The binder covers an exposed strand near the N-terminus of a DUF3298 domain-containing protein from a Bacteroidales bacterium, along with the turn that follows it and a nearby hydrophobic patch. Every structure and binding effect described here is computed, and none has been measured.

Target sequence: MSYETVKNYVLDLSSGELMSEGDIFSAGYDLALRPILQNALLEANDVKSIQELEDLGFFGVDEIMPNKNFLITDKGITYTFNKGEYSAYQLQIPQVFIPYPAVRSLLRENSIVSKLFRQQ

Starting binder: EEEEEEELILSLQIRKKKGPENFKAQLRAYNDILWARLERVIEEFEEAVEQGEEVDEEEFRRKVRRQLRAIRLLKEIEEEFEEEEEEEEE

Computed backbone of the complex, before any changes:
């Protein structure tokens, strides 16, 4: 089977390291992000329920977890879930956007991401 | 303030297809972009000096280091993809 995968990297130029979710979010973020990711998927697919996502070809969304495959933008965080993680291969690779206000309580206080949120 | 406006994050997205890999072309394109950014930093400093403007040498060195760090990180990402390519049969 031939398929495309997407890998995202965020470079922290001040430290010289790749940025991780732990650099962005406080402890416990993996479970706290679940409802946020679910909502972002609903919005991305213009549906109102997980059942409707399943009808489109998604699966396992009730147990979705952040997968480290993210990009940072000036307005929020984008997650990419490669095919087979939570969606059938016939769907386009899902990408969801989370605005910073939606994760404000999860952001580490002194992170670069917190600074981007304040610049808005 | 001005330090908060100096963005220190660079986001990259790499799309990899199975089979004949074209990820090297994507990595080369990012590499060219990063080197062009470094050259721009140098050119702006040189133009300011040539025009007799006051220059901030510490800021210049900081900008150069930032671009070099990005180039180094890109090489680490390239190594990751080369390891994946070696795992595929040809």
């Amino acid at each position: 089977m031939s398929y495309e995968t997407v890998k995202n990297y965020v470079l922290d130029l001040s430290s010289g390291e790749l940025m991780s979710e732990g650099d962005i979010f406080s402890a416990g973020y993996d479970l706290a992000l679940r409802p946020i990711l679910q909502n972002a998927l609903l919005e991305a697919n213009d549906v109102k329920s997980i059942q409707e996502l399943e009808d489109l070809g998604f699966f396992g969304v009730d147990e979705i977890m952040p997968n480290k495959n993210f990009l940072i933008t000036d307005k929020g965080i984008t997650y990419t879930f490669n095919k087979g993680e939570y969606s059938a291969y016939q769907l386009q690779i899902p990408q969801v956007f989370i605005p910073y206000p939606a994760v404000r309580s999860l952001l580490r206080e002194n992170s670069i991401v917190s600074k981007l949120f304040r610049q808005q | 303030e001005e330090e908060e406006e100096e963005e220190l994050i660079l986001s990259l997205q790499i799309r990899k297809k199975k089979g004949p890999e074209n990820f090297k072309a994507q990595l080369r394109a990012y590499n060219d972009i990063l080197w062009a950014r470094l050259e721009r930093v140098i050119e702006e400093f040189e133009e300011a000096v040539e025009q007799g403007e006051e220059v901030d040498e510490e800021e210049f060195r900081r900008k150069v280091r930032r671009q070099l760090r990005a180039i180094r990180l890109l090489k680490e990402i390239e190594e990751e993809f080369e390891e994946e390519e070696e795992e595929e049969e040809e």

In the starting model, binder positions 9 to 16 form a strand that pairs with the target's, with backbone hydrogen bonds running from target T5 to L13. The binder's second helix lies alongside, over target K7, Y9, L11, G16 and E17.

## Variant 1: position 16

Changing K to S at position 16 is predicted to make the binder less potent than the starting design, so it is dropped. The backbone hydrogen bond to target T5 survives, but binder E80 and F81 lose touch with target Y9, and F81 also leaves target K7. Serine may support the strand less well, though the link to these helix contacts is unclear.

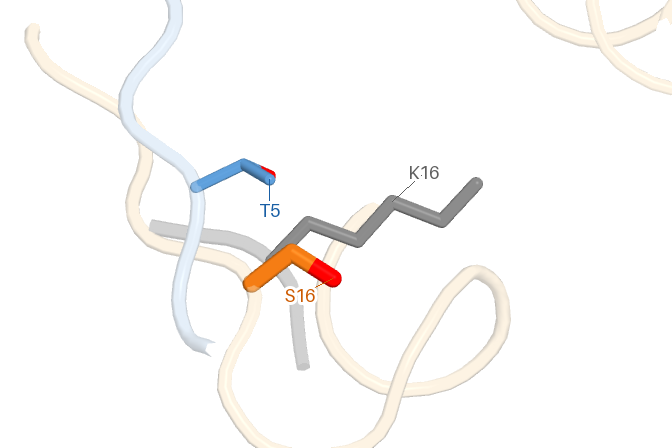
K to S at position 16 beside target T5, with the old side chain gray, the new one orange and target residues blue. These views use one predicted model apiece and draw its polar contacts as dashes; the text counts only contacts that most of the models share.

## Variant 2: positions 10, 12 and 69

With L to F at position 10, L to S at position 12 and R to Q at position 69, predicted binding deteriorates sharply, and the edits are discarded. Both leucines originally bond to the target's backbone and rest against its L11, while the arginine touches target G16. The variant cannot be placed reliably, so there are no new contacts to interpret.

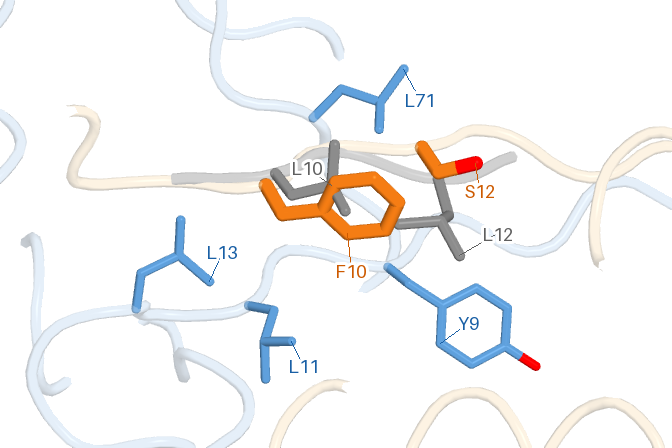
L to F at position 10 and L to S at position 12, with target Y9, L11, L13 and L71.

## Variant 3: position 17

When K to G at position 17 is applied, the modelled interaction strengthens, making this the best design so far. The lysine lies against target E4, whereas glycine only grazes target Y3 and E4. Lost contact hardly explains a gain, but glycine's flexibility may ease the loop leaving the binder strand.

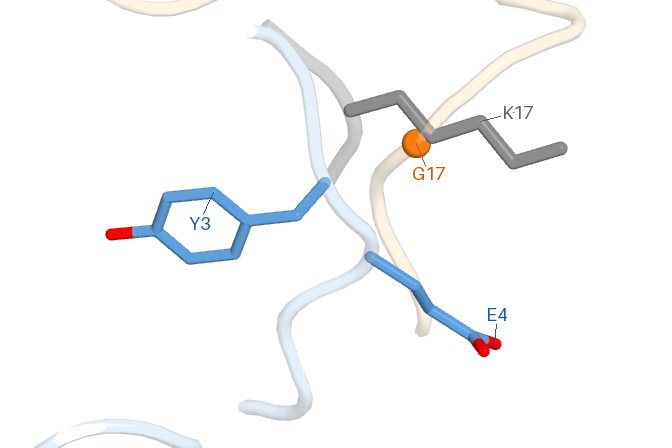
K to G at position 17 near target Y3 and E4.

## Variant 4: positions 12 and 13

Together, L to K at position 12 and Q to W at position 13 are expected to leave the binder far less potent, and neither is kept. The leucine covers target L11, and the glutamine sits against target V6 and L71 while hydrogen bonding to N8 and Q95. No dependable complex emerges for the variant. A charge in a greasy spot or an oversized ring could be responsible.

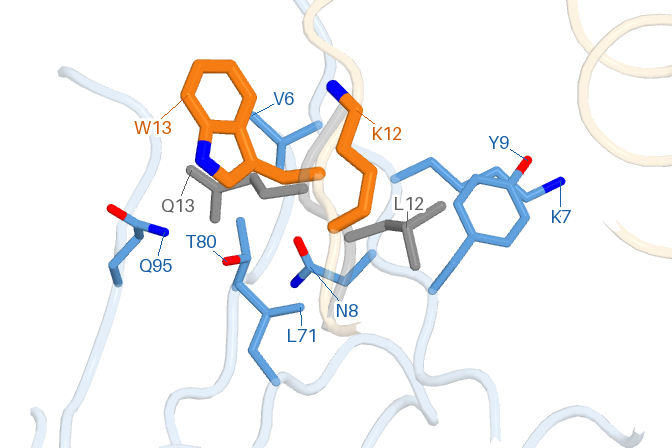
L to K at position 12 and Q to W at position 13, with target V6, N8, Y9, L71 and Q95.

## Variant 5: positions 10, 66 and 80

After L to H at position 10, R to D at position 66 and E to K at position 80, computed binding remains comparable, so the best design so far stands. Histidine keeps the backbone bond to target L11 and touches L11 and L13. Aspartate trades contacts with target S14 and S15 for L13, and lysine forfeits the salt bridge to target K7. New contacts with target I112 and L116 may compensate.

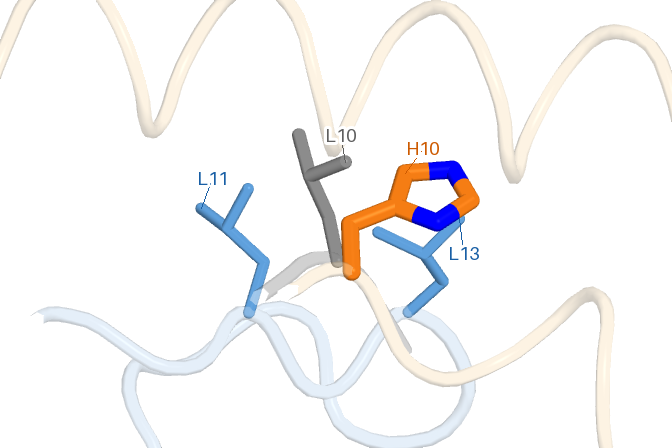
L to H at position 10 beside target L11 and L13.

## Variant 6: positions 7, 13 and 80

Applying E to Y at position 7, Q to L at position 13 and E to L at position 80 weakens predicted binding, and the set is dropped. Position 7 only brushes target L13 either way. Leucine at position 13 still meets target V6 and L71 but cannot hydrogen bond to N8 or Q95, and the salt bridge from position 80 to target K7 disappears. Variant 5 tolerates losing that bridge, which tentatively points to position 13.

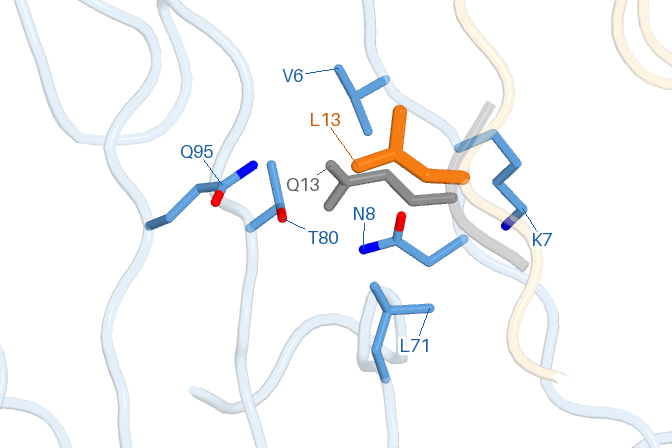
Q to L at position 13 among target V6, N8, L71 and Q95.

## Variant 7: positions 12, 17 and 66

The combination of L to F at position 12, G to R at position 17 and R to H at position 66 is predicted to be about as potent as the best design so far, and is not adopted. Phenylalanine shifts side-chain contact from target L11 to Y9, arginine adds a salt bridge to target E4, and histidine preserves the contacts with target S14 and S15. Binder E80 loses its bridge to target K7, perhaps offsetting any gain.

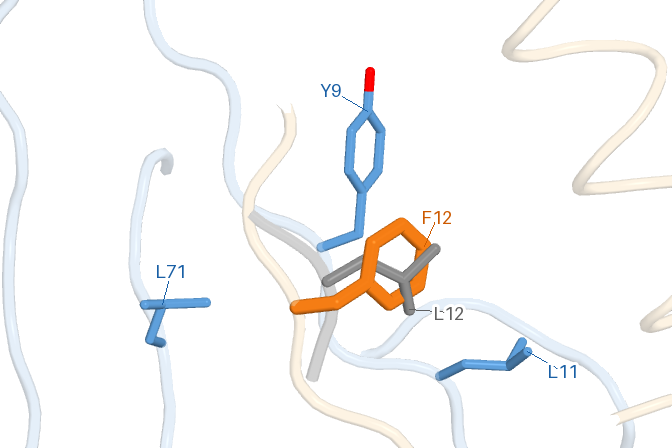
L to F at position 12, with target Y9, L11 and L71.

## Variant 8: positions 3 and 9

Modelled binding holds level after E to N at position 3 and I to V at position 9, so neither is carried forward. Position 3 makes no lasting target contact with either residue. Valine retains isoleucine's contacts with target I72 and I112 and adds V10, suggesting that a smaller hydrophobic side chain is enough here.

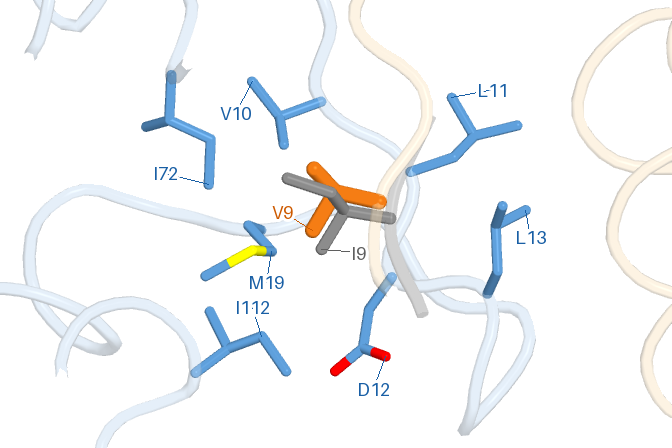
I to V at position 9 near target V10, I72 and I112.

## Variant 9: positions 69 and 77

When R to Y at position 69 and I to V at position 77 are applied, the predicted grip on the target weakens, and both are discarded. Tyrosine lies against target S15 and G16 but cannot replace arginine's salt bridge to E17. Valine, like isoleucine, still reaches target Y9, so the missing charge pair is the likelier cause, although neither edit is tried alone.

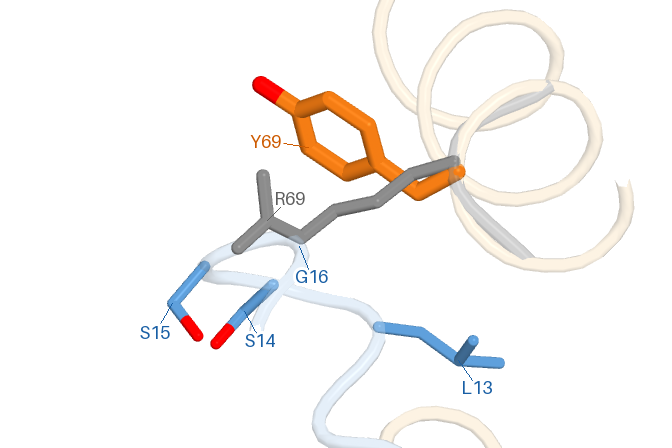
R to Y at position 69 near target S14, S15 and G16, with the old binder laid onto the new pose.

## Variant 10: positions 15, 16 and 73

Combining R to D at position 15, K to V at position 16 and L to I at position 73 leaves expected potency about the same, and the set is not kept. Aspartate swaps the salt bridge with target E4 for hydrogen bonds to the backbone of E4 and T5. Valine, a good strand former, adds side-chain contact with target T5 and K7, and isoleucine spreads from target E17 onto L11, G16 and L18. Meanwhile, binder E80 and F81 let go of target K7.

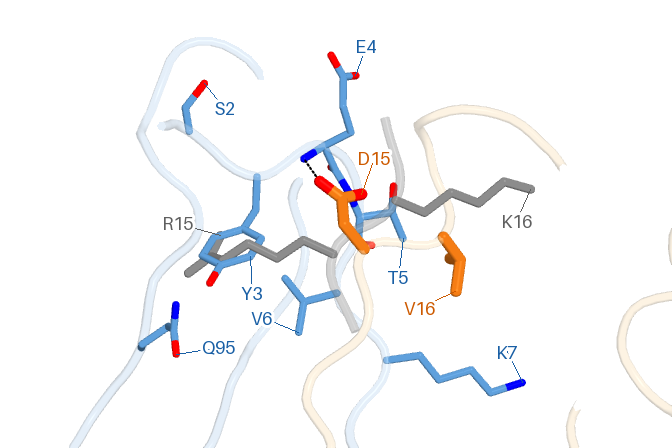
R to D at position 15 and K to V at position 16, with target Y3, E4, T5, V6 and K7.

## Variant 11: positions 73 and 81

After L to V at position 73 and F to E at position 81, predicted binding improves greatly, giving a new best design so far. Position 73 moves from charged target E17 to L11 and L18, better partners for a hydrocarbon side chain. Where phenylalanine simply leans on target K7 and Y9, glutamate forms a salt bridge with K7, taking over from binder E80, and a hydrogen bond with Y9. Both edits make chemical sense, and the credit cannot be divided.

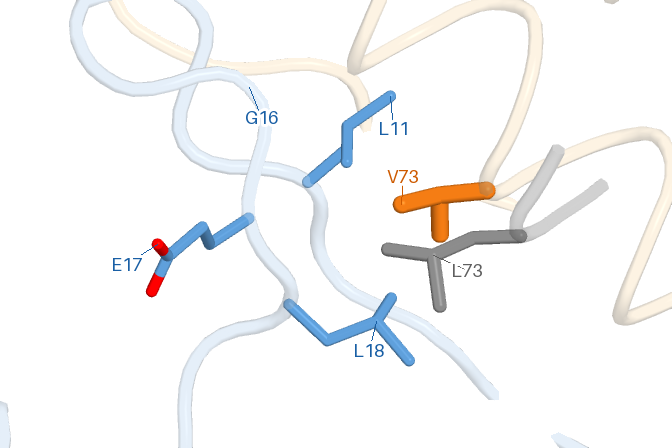
L to V at position 73 beside target L11, G16, E17 and L18.

## Variant 12: positions 12 and 17

Making L to I at position 12 and G to K at position 17 lowers modelled binding, so the pair is dropped. Isoleucine keeps leucine's backbone bond and side-chain contact with target Y9, and lysine again rests against target E4. This reverses the edit of variant 3, making lysine a reasonable suspect, though isoleucine's branching could also matter.

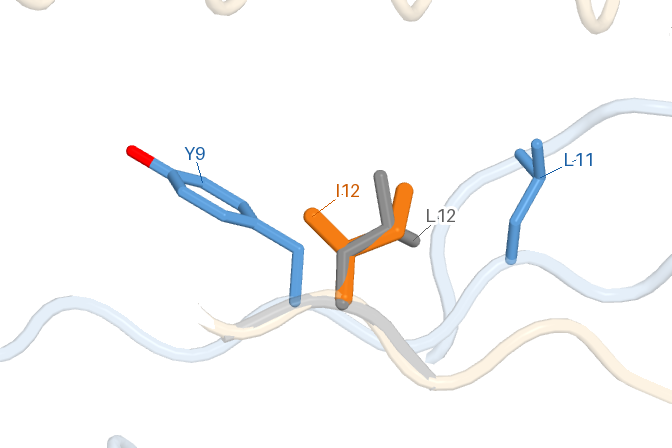
L to I at position 12 beside target Y9 and L11.

## Variant 13: positions 17 and 84

G to D at position 17 with E to D at position 84 is expected to render the binder less potent, and neither edit is retained. Where glycine skims target S2 and Y3, aspartate puts a negative charge beside target E4, plausibly causing repulsion. Position 84 loses only a marginal contact with target K7.

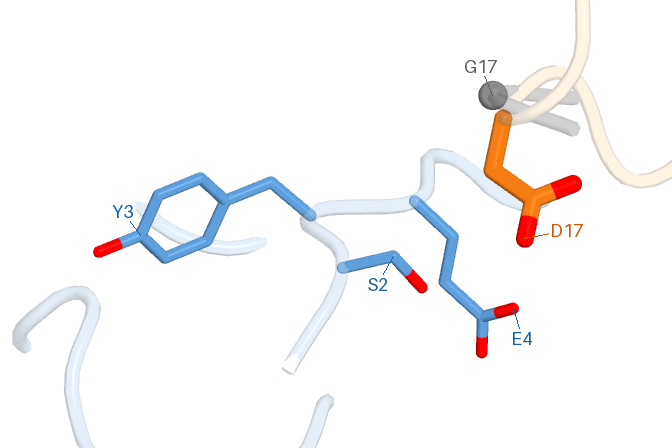
G to D at position 17 near target S2, Y3 and E4.

## Variant 14: positions 11, 13 and 84

With S to N at position 11, Q to H at position 13 and E to T at position 84, computed binding improves, and this becomes the best design so far. Asparagine, like serine, touches target L71 and hydrogen bonds to the backbone of I72. Histidine stays against target V6 and L71 and keeps the hydrogen bond to N8, but not to Q95. Threonine gives up the faint contact with target K7. These contacts do not account for the gain.

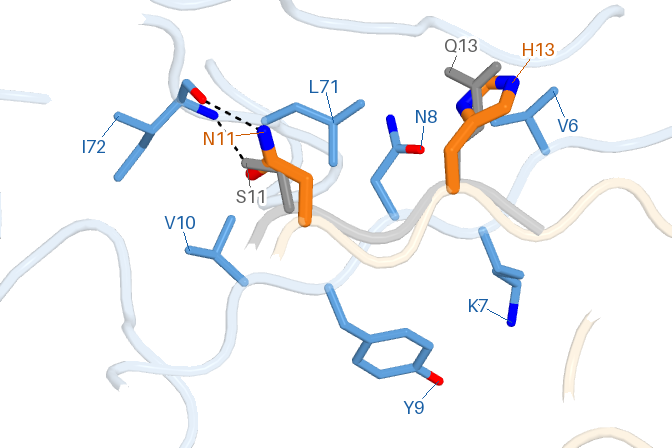
S to N at position 11 and Q to H at position 13, with target V6, N8, L71 and I72.

## Variant 15: positions 9, 10 and 25

When I to F at position 9, L to K at position 10 and A to E at position 25 are applied, binding is predicted to weaken, and the set is dropped. Phenylalanine extends beyond target V10 and I112 to I72 and L116. Lysine keeps the backbone bond but loses leucine's side-chain contacts with target L11 and L13, and binder Q67 no longer bonds to that L13's backbone. Position 25 stays clear of the target.

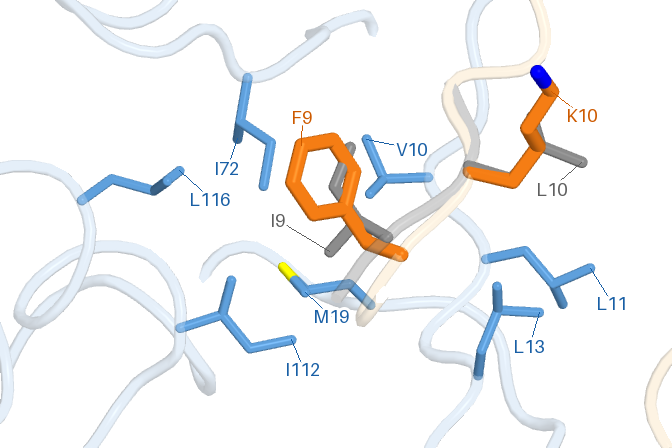
I to F at position 9 and L to K at position 10, with target V10, L11, L13, I72, I112 and L116.

## Variant 16: position 9

On its own, I to F at position 9 leaves predicted potency about the same, and it is not adopted. The ring again adds target I72 and L116 to isoleucine's contacts, with no clear benefit. The loss in variant 15 therefore probably comes from its other edits, most plausibly the lysine beside the target's leucines.

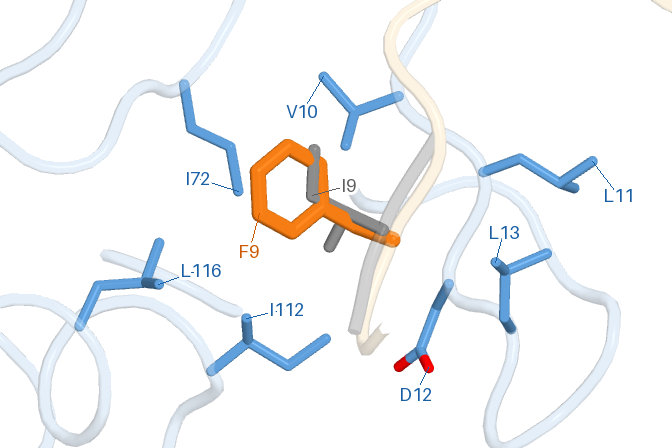
I to F at position 9 among target V10, I72, I112 and L116.

## What the target wants from a binder

The overall best is variant 14, which has a confidently modelled interface and is predicted to bind far better than the start. It carries binder N11, H13, G17, V73, E81 and T84.

Final binder: EEEEEEELILNLHIRKGKGPENFKAQLRAYNDILWARLERVIEEFEEAVEQGEEVDEEEFRRKVRRQLRAIRVLKEIEEEEEETEEEEEE

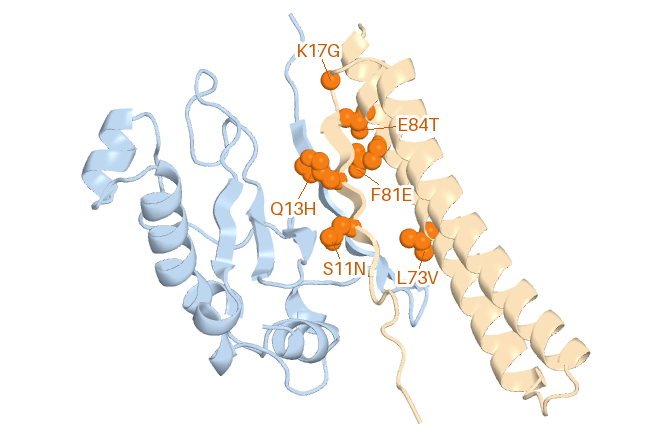
The final complex, with the target pale blue, the binder pale orange and side chains that differ from the start as orange spheres.

The predictions favor a binder strand paired with target T5 to L13. Position 9 accepts hydrophobic side chains from valine to phenylalanine. Leucine suits positions 10 and 12, beside target Y9, L11 and L13, with histidine and phenylalanine respectively tolerated in combined edits. Positions 11 and 13 do well with modest polar side chains that hydrogen bond to the backbone of target I72 and to target N8, and glycine is favored in the loop at position 17.

On the helix, the predictions favor arginine at position 69 facing target E17, and valine at position 73 against target L11 and L18 together with glutamate at position 81 engaging target K7 and Y9.

They count against serine at position 16 and lysine at position 17. Less certainly, because these edits come in groups, they suggest avoiding lysine at position 10, serine or lysine at position 12, leucine or tryptophan at position 13, aspartate at position 17 and loss of the positive charge at position 69.